A binder for this site on a nuclear transport factor 2 family protein from Streptomyces faced a mixed chemical problem. Aromatic and aliphatic side chains, which tend to shelter from water, lay alongside charged groups and loop backbone, which are costly to bury without a polar partner. The binder was a nanobody, edited round by round. Every structure and outcome here was computed, so the verdicts describe the predicted quality of an interface and rest on no experiment.

Target sequence: MSTSAPHRPLTTAEVIDRFNQVFQQHDPSGLAALVADDCVMEGVSPAPDGSRVEGAEDCVRFWAELATDAANTFEIEDVLVAGELSVIRWRFVFGSGDKDYVRCVNVMRVENGLITEACGYAKTA

Starting nanobody: QLQLVESGGGLVQAGGSMRLSCAASRNLTNYVVGWHRQAPGKQRELVAKIFSDKTDYADSVKGRFTISRDNTKNTVYLQMNSLKVEDTAVYYCAADFPVIPLEYWGQGTQVTVSS

Predicted starting complex, target first:
């Protein structure tokens, strides 16, 4: 369905839905359009703070590489959206064994239809 | 998944130089890659790490060791200069991808610095 409305920013929910689809479909082609120039991502590791990635180019590169790895499955458990913030509960499935997954949370901020911040957390071993 | 193989270790005289290599089964550009070492009877310690174009070093090796990468060869290097007897250890390459909570390790390579 196309729209004739003026260009408007996507809502937080719309941005997050498209972001999640990148990983669910292993298709990063729409990812760069969702990411702000000044986006910052903090990874789940290493302790204590996780690795920091700054800027759209680097953030997109990391997310795209993860998304295109077809050996892994990304299962969304739940998504909560509150204003500019989203909390994504998800599973990173990294093998075929019954316990080959880790439960994760990605906390994201969306401003003016673009992701500006992402902070990852994961259950420990 | 990701396999890491260290090489380049061996025996070297104090004051000498040595380069360790960490060859990966896939591209490491987006990984945090670190060199760690463990001397006999001591806890393993981070020596150097590289992420994107940013590097960090343990105080004990600053100015003597340099971490670098060659993305065309899927390899990360540790150049060790002005080696000291206390640098004697098994050196391990480790990598993690920032977005996922998995860490990958090599088997280690022995570096022995003789006086």

Residues are numbered sequentially along each chain, without an antibody numbering scheme. All edits were to the binder, whose three recognition loops are CDR1, CDR2 and CDR3.

## Round 1: Position 52

Changing Ser52 to Phe in CDR2 raised predicted affinity sharply. The serine had only grazed target Asp58 and Arg61, whereas the ring lay against both and reached Phe62 on the same helix. Hydrogen bonds shifted elsewhere, but covering this helix with a broad nonpolar face was the likely benefit. The edit was kept.

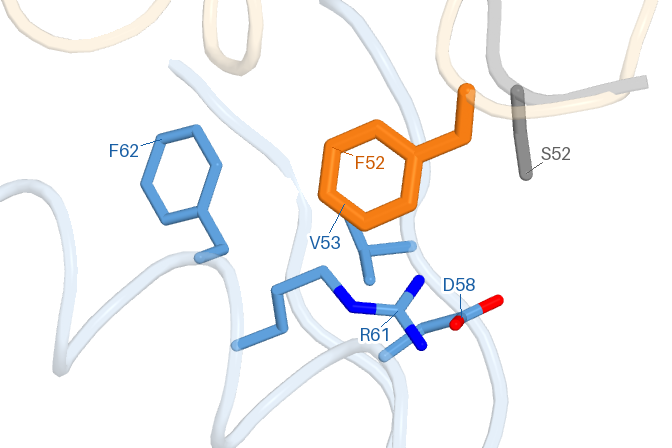
Ser52 to Phe, with the old side chain in gray, the new one in orange, and target Val53, Asp58, Arg61 and Phe62 in blue. Only one of the repeated predictions is pictured each time, with dashes for its possible hydrogen bonds; the description keeps to bonds found in a majority of the models.

## Round 2: Positions 52 and 100

With Phe52 to Tyr and Ile100 to Thr, predicted affinity fell steeply. The tyrosine lost contact with target Asp58. In CDR3, isoleucine had covered target Phe92, Phe94 and Val102, of which the smaller, more polar threonine retained only Phe92. Either loss could have mattered, and neither edit was kept.

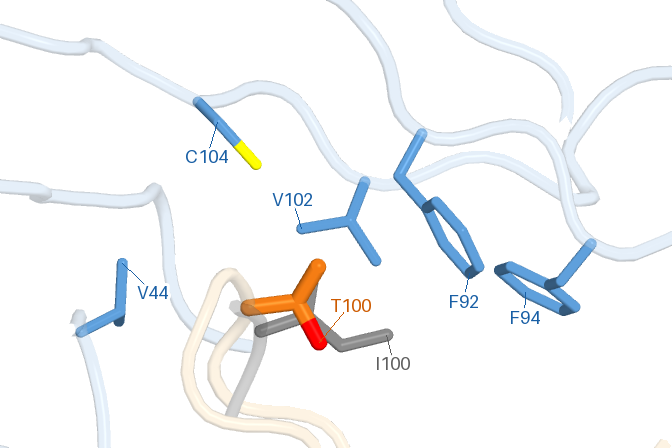
Ile100 to Thr beside target Phe92, Phe94 and Val102.

## Round 3: Positions 27 and 52

Asn27 to Tyr, paired with Phe52 to Tyr, lowered predicted affinity. Binder position 27, previously just brushing target Glu65, now hydrogen-bonded to target Asp69. Tyr52 preserved the phenylalanine's packing and added a hydrogen bond to the backbone of target Phe62. These contacts did not explain the decline, and the pair was dropped.

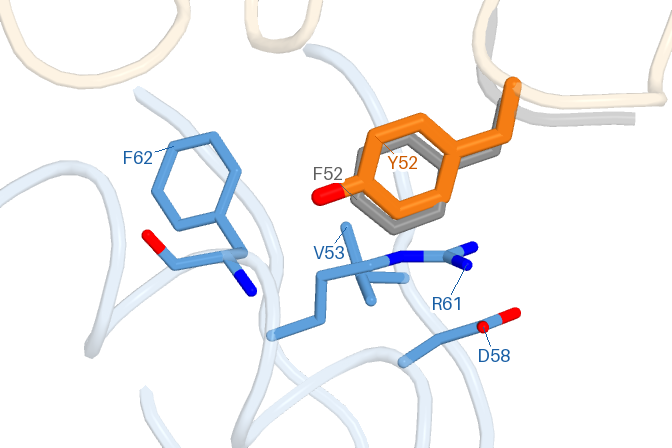
Phe52 to Tyr with target Asp58, Arg61 and Phe62.

## Round 4: Positions 30 and 98

Asn30 to Ser and Pro98 to Met brought a large fall in predicted affinity and were discarded. In CDR1, serine still touched target Phe62 but lost the hydrogen bond to its backbone and the contact with target Glu65. In CDR3, proline had made backbone hydrogen bonds with target Val44 and Ser45. Methionine retained only the Val44 pairing, perhaps because its length displaced the loop.

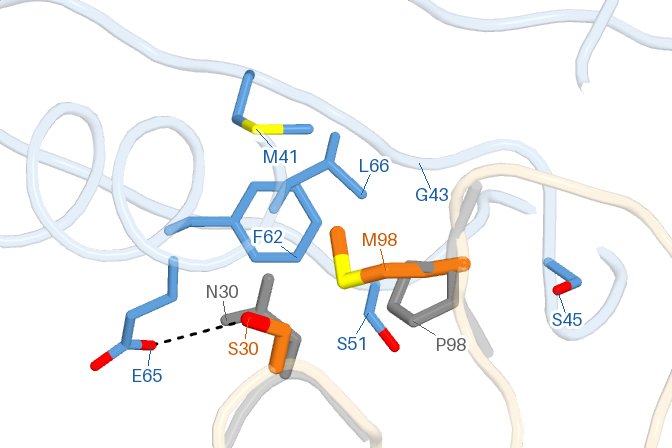
Pro98 to Met and Asn30 to Ser near target Ser45, Ser51, Phe62 and Glu65.

## Round 5: Positions 30 and 98

When the edits were Asn30 to Pro and Pro98 to Ala, predicted affinity rose. Pro30 gave up the asparagine's hydrogen bond and rested on target Phe62 and Leu66, a plausible nonpolar match. Ala98 no longer reached target Ser51 but preserved the backbone pairing with target Val44 and Ser45. Both joined Phe52 in the best design so far, though their contributions could not be separated.

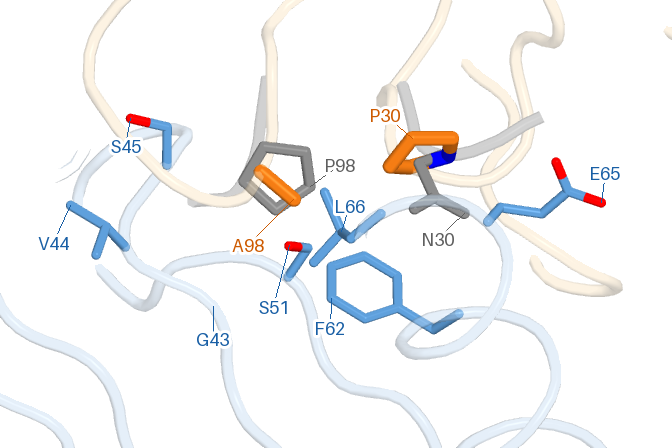
Pro98 to Ala and Asn30 to Pro with target Val44, Ser45, Phe62 and Leu66.

## Round 6: Position 51

Phe51 to Arg sent predicted affinity down sharply. This CDR2 ring had sat against target Ser51, Val53 and Phe62. The arginine variant could not be placed reliably, so its contacts were unknown, but a charge probably suited this largely nonpolar patch poorly. Phenylalanine stayed.

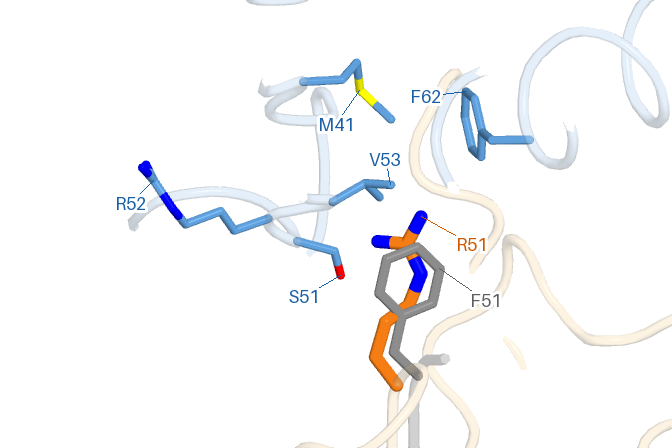
Phe51 to Arg near target Ser51, Val53 and Phe62.

## Round 7: Positions 96 and 100

After Asp96 to Ala and Ile100 to Met, predicted affinity fell. Alanine lost the aspartate's contact with target Pro46. Methionine kept target Phe92 and Val102, reached Cys104 and gained a backbone hydrogen bond to Ser45, while binder Val99 left target Trp90. The longer reach may not have repaid the losses, and both edits were set aside.

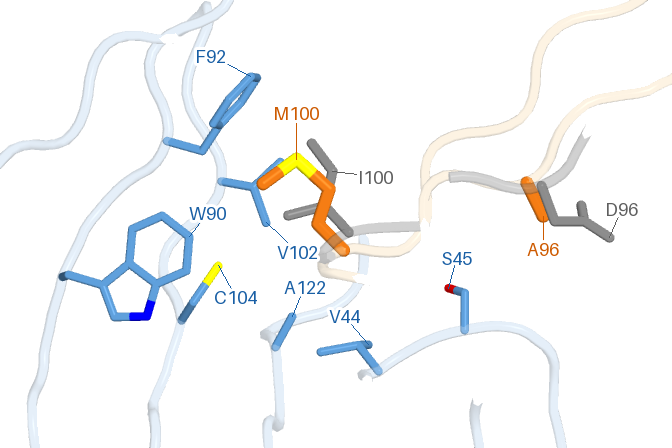
Ile100 to Met and Asp96 to Ala with target Ser45, Trp90, Phe92, Val102 and Cys104.

## Round 8: Positions 27 and 99

Asn27 to Ser with Val99 to Asp cut predicted affinity heavily. Valine had nestled among target Phe62, Leu66 and Trp90, whereas aspartate only skimmed target Val44. Burying a carboxylate among such side chains is costly, which probably explained its departure. Ser27 also lost contact with target Glu65, and neither edit was retained.

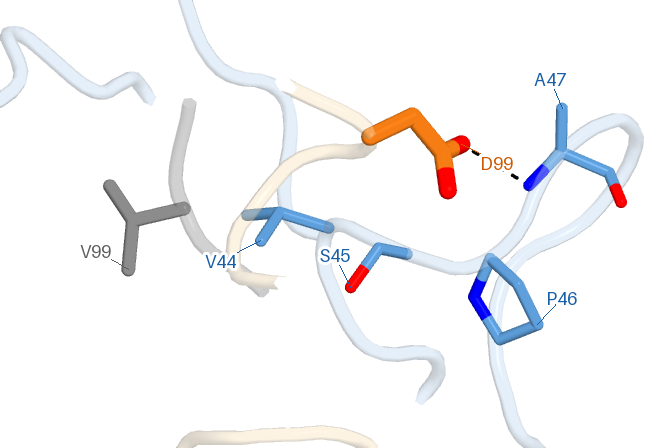
Val99 to Asp, with the old binder laid onto the new pose, near target Val44, Ser45 and Pro46.

## Round 9: Positions 97 and 101

Combining Phe97 to Ile with Pro101 to Ser reduced predicted affinity. Isoleucine met target Leu66 and Phe92, as the ring had, and serine settled on target Val44, which proline had only grazed. Elsewhere, amid some gains, binder Val32 and Asp96 came away from target Pro46. No single contact clearly explained the result, and the pair was dropped.

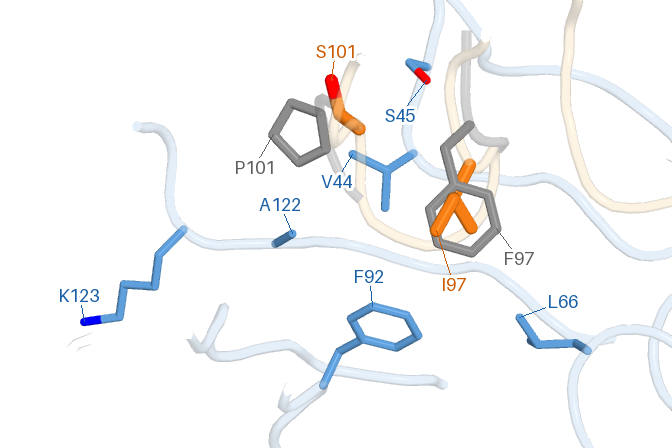
Phe97 to Ile and Pro101 to Ser beside target Val44, Leu66 and Phe92.

## Round 10: Positions 30 and 54

Pro30 to Arg and Lys54 to Arg lifted predicted affinity. Arg30 kept the contacts with target Phe62 and Leu66, extended along Glu65 and formed a salt bridge with Asp69. Its hydrocarbon stem and positive tip seemed to match this partly nonpolar, partly acidic surface.

In CDR2, Arg54 preserved the lysine's salt bridge with target Glu54 and added packing against target Arg52, despite their like charges. Either edit could have contributed, and both entered the best design so far.

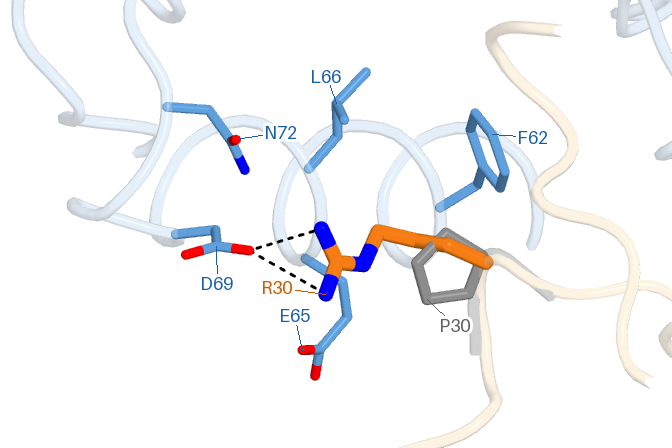
Pro30 to Arg with target Phe62, Glu65, Leu66 and Asp69.

## Round 11: Position 98

On its own, Ala98 to Asn caused a steep fall in predicted affinity. The backbone pairing with target Val44 and Ser45 survived, as did contact with target Phe62, but binder Arg30 lost its salt bridge to target Asp69. Accommodating a larger polar group may have shifted the binder, with consequences in another loop. Alanine remained.

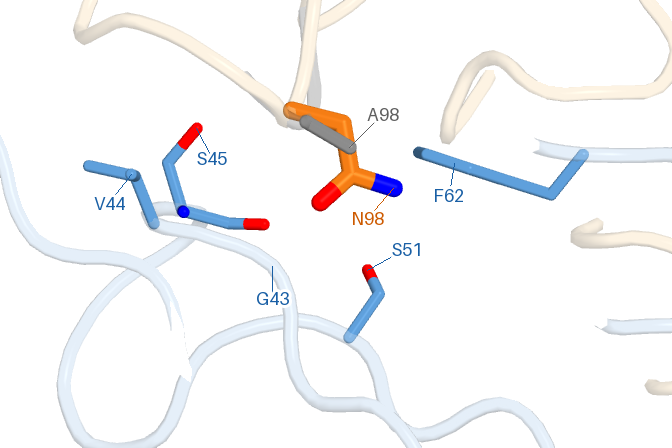
Ala98 to Asn beside target Val44, Ser45 and Phe62.

## Round 12: Positions 54 and 100

With Arg54 to Glu and Ile100 to Tyr, predicted affinity declined. The charge reversal replaced a salt bridge to target Glu54 with a likely repulsion and removed the packing on target Arg52. Tyr100 still covered target Phe92 and Val102 but lacked the isoleucine's backbone hydrogen bond to target Ser45. Neither edit went forward.

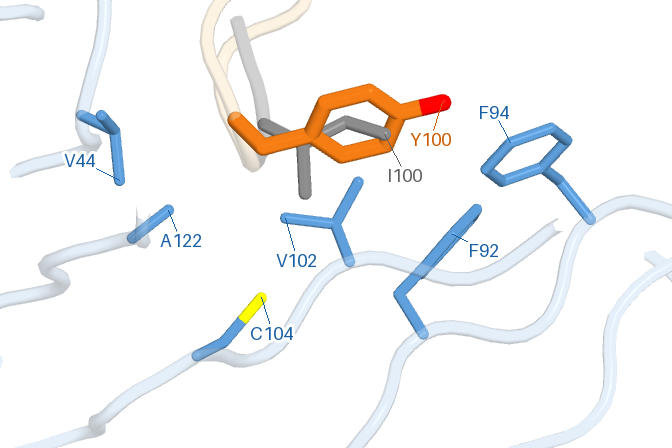
Ile100 to Tyr among target Val44, Phe92, Phe94 and Val102.

## Round 13: Positions 32 and 100

Val32 to Thr and Ile100 to Thr lowered predicted affinity greatly and were rejected. Thr32 stayed on target Pro46 and added a hydrogen bond to target Ser51, while Thr100 retained the isoleucine's partners. The contacts alone offered no explanation, although putting hydroxyl groups against nonpolar surfaces may have carried a cost.

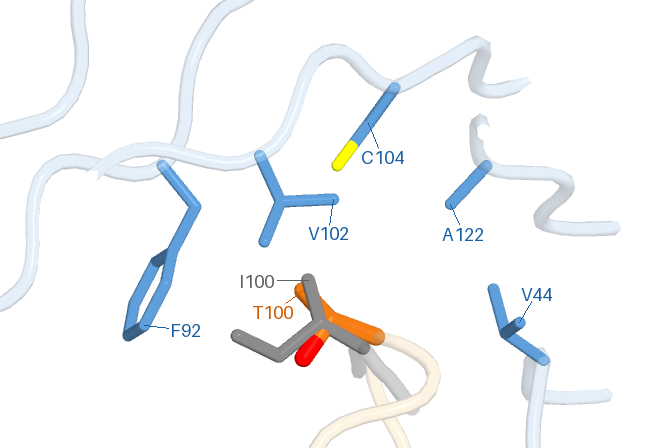
Ile100 to Thr near target Phe92, Val102 and Cys104.

## Round 14: Positions 30 and 97

Following Arg30 to Tyr and Phe97 to Tyr, predicted affinity dropped far below that of the best design so far. Tyr30 covered the same target residues as arginine but exchanged the salt bridge for hydrogen bonds to target Asp69 and Asn72. Tyr97 also bonded to Asn72 and left target Leu66. The new bonds apparently could not replace charge pairing and nonpolar packing, and both edits were discarded.

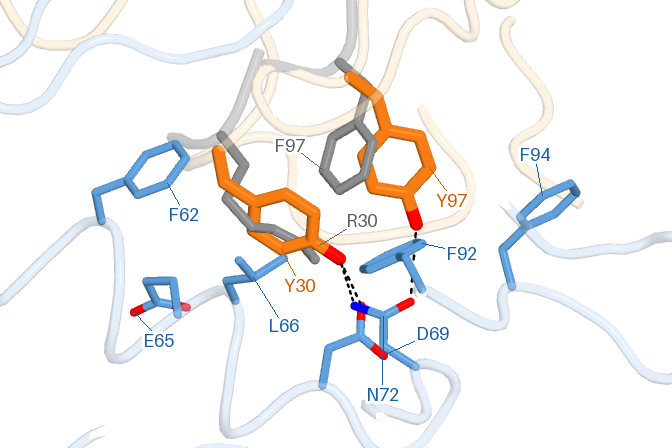
Arg30 to Tyr and Phe97 to Tyr with target Leu66, Asp69, Asn72 and Phe92.

## Round 15: Position 98

Ala98 to Tyr made predicted affinity plunge. Alanine had fitted against target Phe62 while its backbone paired with target Val44 and Ser45. No dependable arrangement emerged for tyrosine, so crowding was only an inference, though one consistent with the methionine and asparagine variants. Alanine was retained.

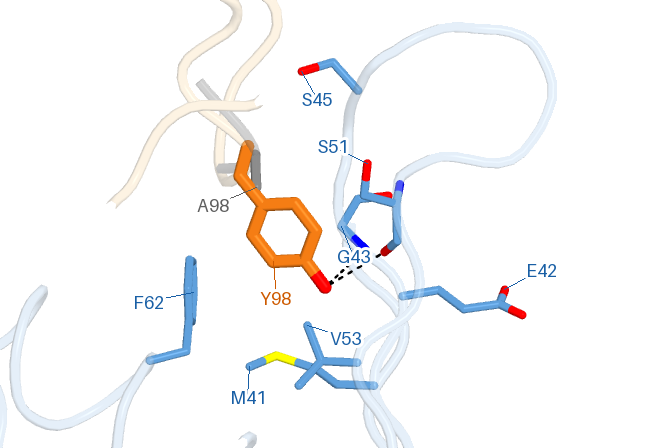
Ala98 to Tyr near target Gly43, Ser45, Ser51 and Phe62.

## Round 16: Positions 30 and 52

Arg30 to His together with Phe52 to Ile produced a large fall in predicted affinity. Histidine hydrogen-bonded to the backbone of target Phe62 and Leu66 but did not reach Asp69. Isoleucine held only target Val53, giving up Asp58, Arg61 and Phe62. Both replacements seemed too short for their sites, and neither was kept.

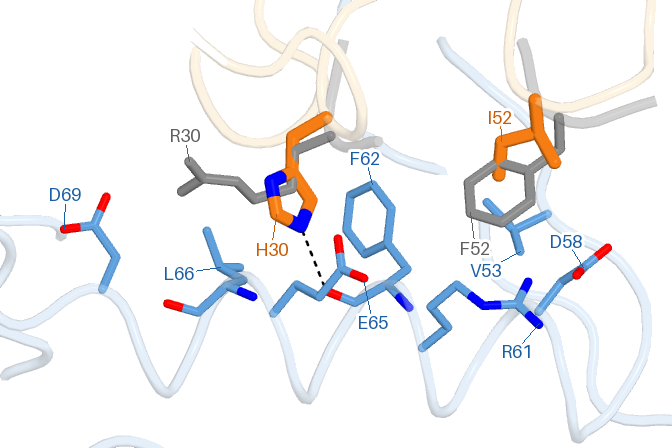
Arg30 to His and Phe52 to Ile with target Val53, Asp58, Arg61, Phe62 and Asp69.

## Round 17: Positions 27 and 30

The edits were Asn27 to Asp and Arg30 to Gly, and predicted affinity fell sharply. Asp27 put a negative charge near target Glu65, which asparagine had merely brushed. Glycine gave up the arginine's packing and salt bridge, leaving a faint touch on target Phe62. Both probably made CDR1 a poorer match for this acidic stretch, and the pair was dropped.

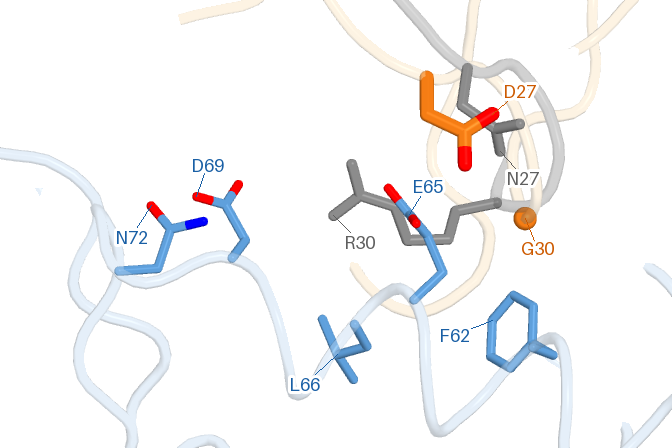
Arg30 to Gly and Asn27 to Asp beside target Phe62, Glu65 and Asp69.

## Round 18: Positions 29 and 51

Thr29 to Leu and Phe51 to Tyr drove predicted affinity far down. Leucine kept the threonine's contact with target Glu65 and added Arg61. Tyrosine gained a hydrogen bond to target Ser51 but left target Arg52, and packing elsewhere on target Val44, Pro46 and Asp69 disappeared. The added bulk may have disturbed the wider fit. Neither edit was retained.

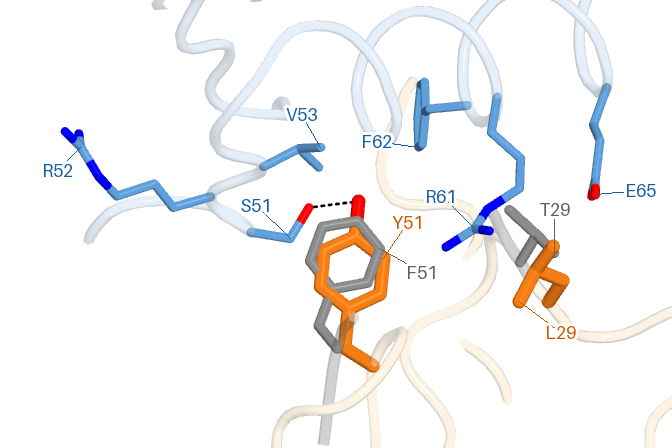
Phe51 to Tyr and Thr29 to Leu with target Ser51, Arg52, Arg61, Phe62 and Glu65.

## Round 19: Positions 32 and 51

Val32 to Gln with Phe51 to Leu lowered predicted affinity. Glutamine touched target Ser51 instead of Pro46. Leucine kept target Val53 but lost Ser51, Arg52 and Phe62, suggesting that it could not span what the ring had covered. These edits were also set aside.

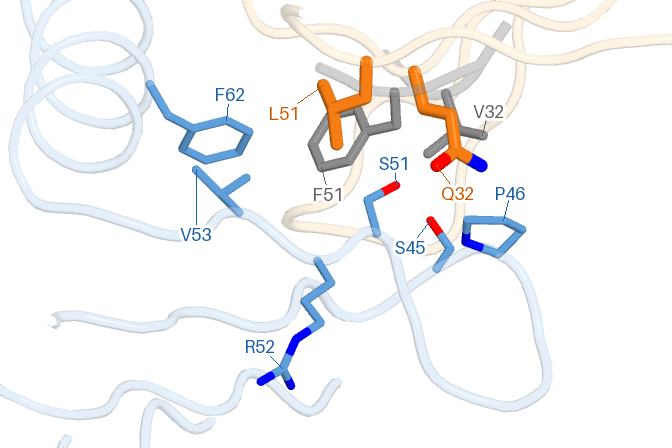
Phe51 to Leu and Val32 to Gln near target Pro46, Ser51, Val53 and Phe62.

## The resulting design and what the predictions favored

The best design overall came from round 10, with predicted affinity far above that of the start. Its net edits were Asn30 to Arg, Ser52 to Phe, Lys54 to Arg and Pro98 to Ala.

Final nanobody: QLQLVESGGGLVQAGGSMRLSCAASRNLTRYVVGWHRQAPGKQRELVAKIFFDRTDYADSVKGRFTISRDNTKNTVYLQMNSLKVEDTAVYYCAADFAVIPLEYWGQGTQVTVSS

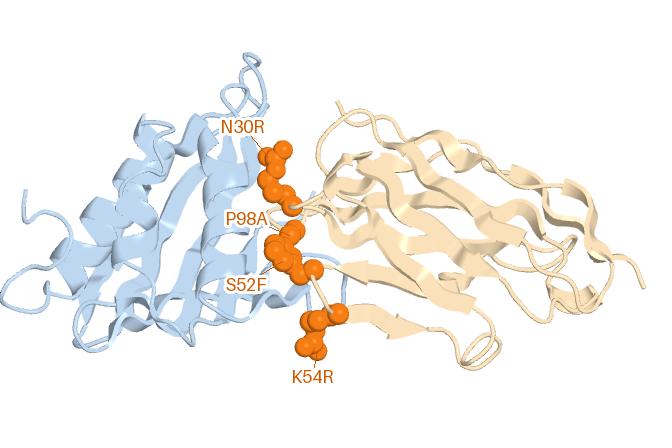
The whole final complex, with the target in pale blue, the binder in pale orange and the side chains that differ from the start as orange spheres.

The predictions favored a nonpolar core around target Phe62. In CDR2, that meant phenylalanine at binder positions 51 and 52, the latter being the only gain traced to a single edit. In CDR3, it meant Phe97, Val99 and Ile100 covering target Leu66, Trp90, Phe92 and Val102, with a small residue such as alanine at binder position 98, whose backbone paired with target Val44 and Ser45. Binder Val32, Asp96 and Pro101 rested on the same target loop.

Around this core, the predictions favored long, positive side chains: binder Arg30 facing target Asp69, and binder Arg54 facing target Glu54. They disfavored bulk at binder position 98, charge at 51 or 99, threonine at 100, and acidic residues at 27 or 54, although much of that evidence came from paired edits. Swapping an interface phenylalanine for tyrosine never accompanied a rise in predicted affinity, even when it added a hydrogen bond.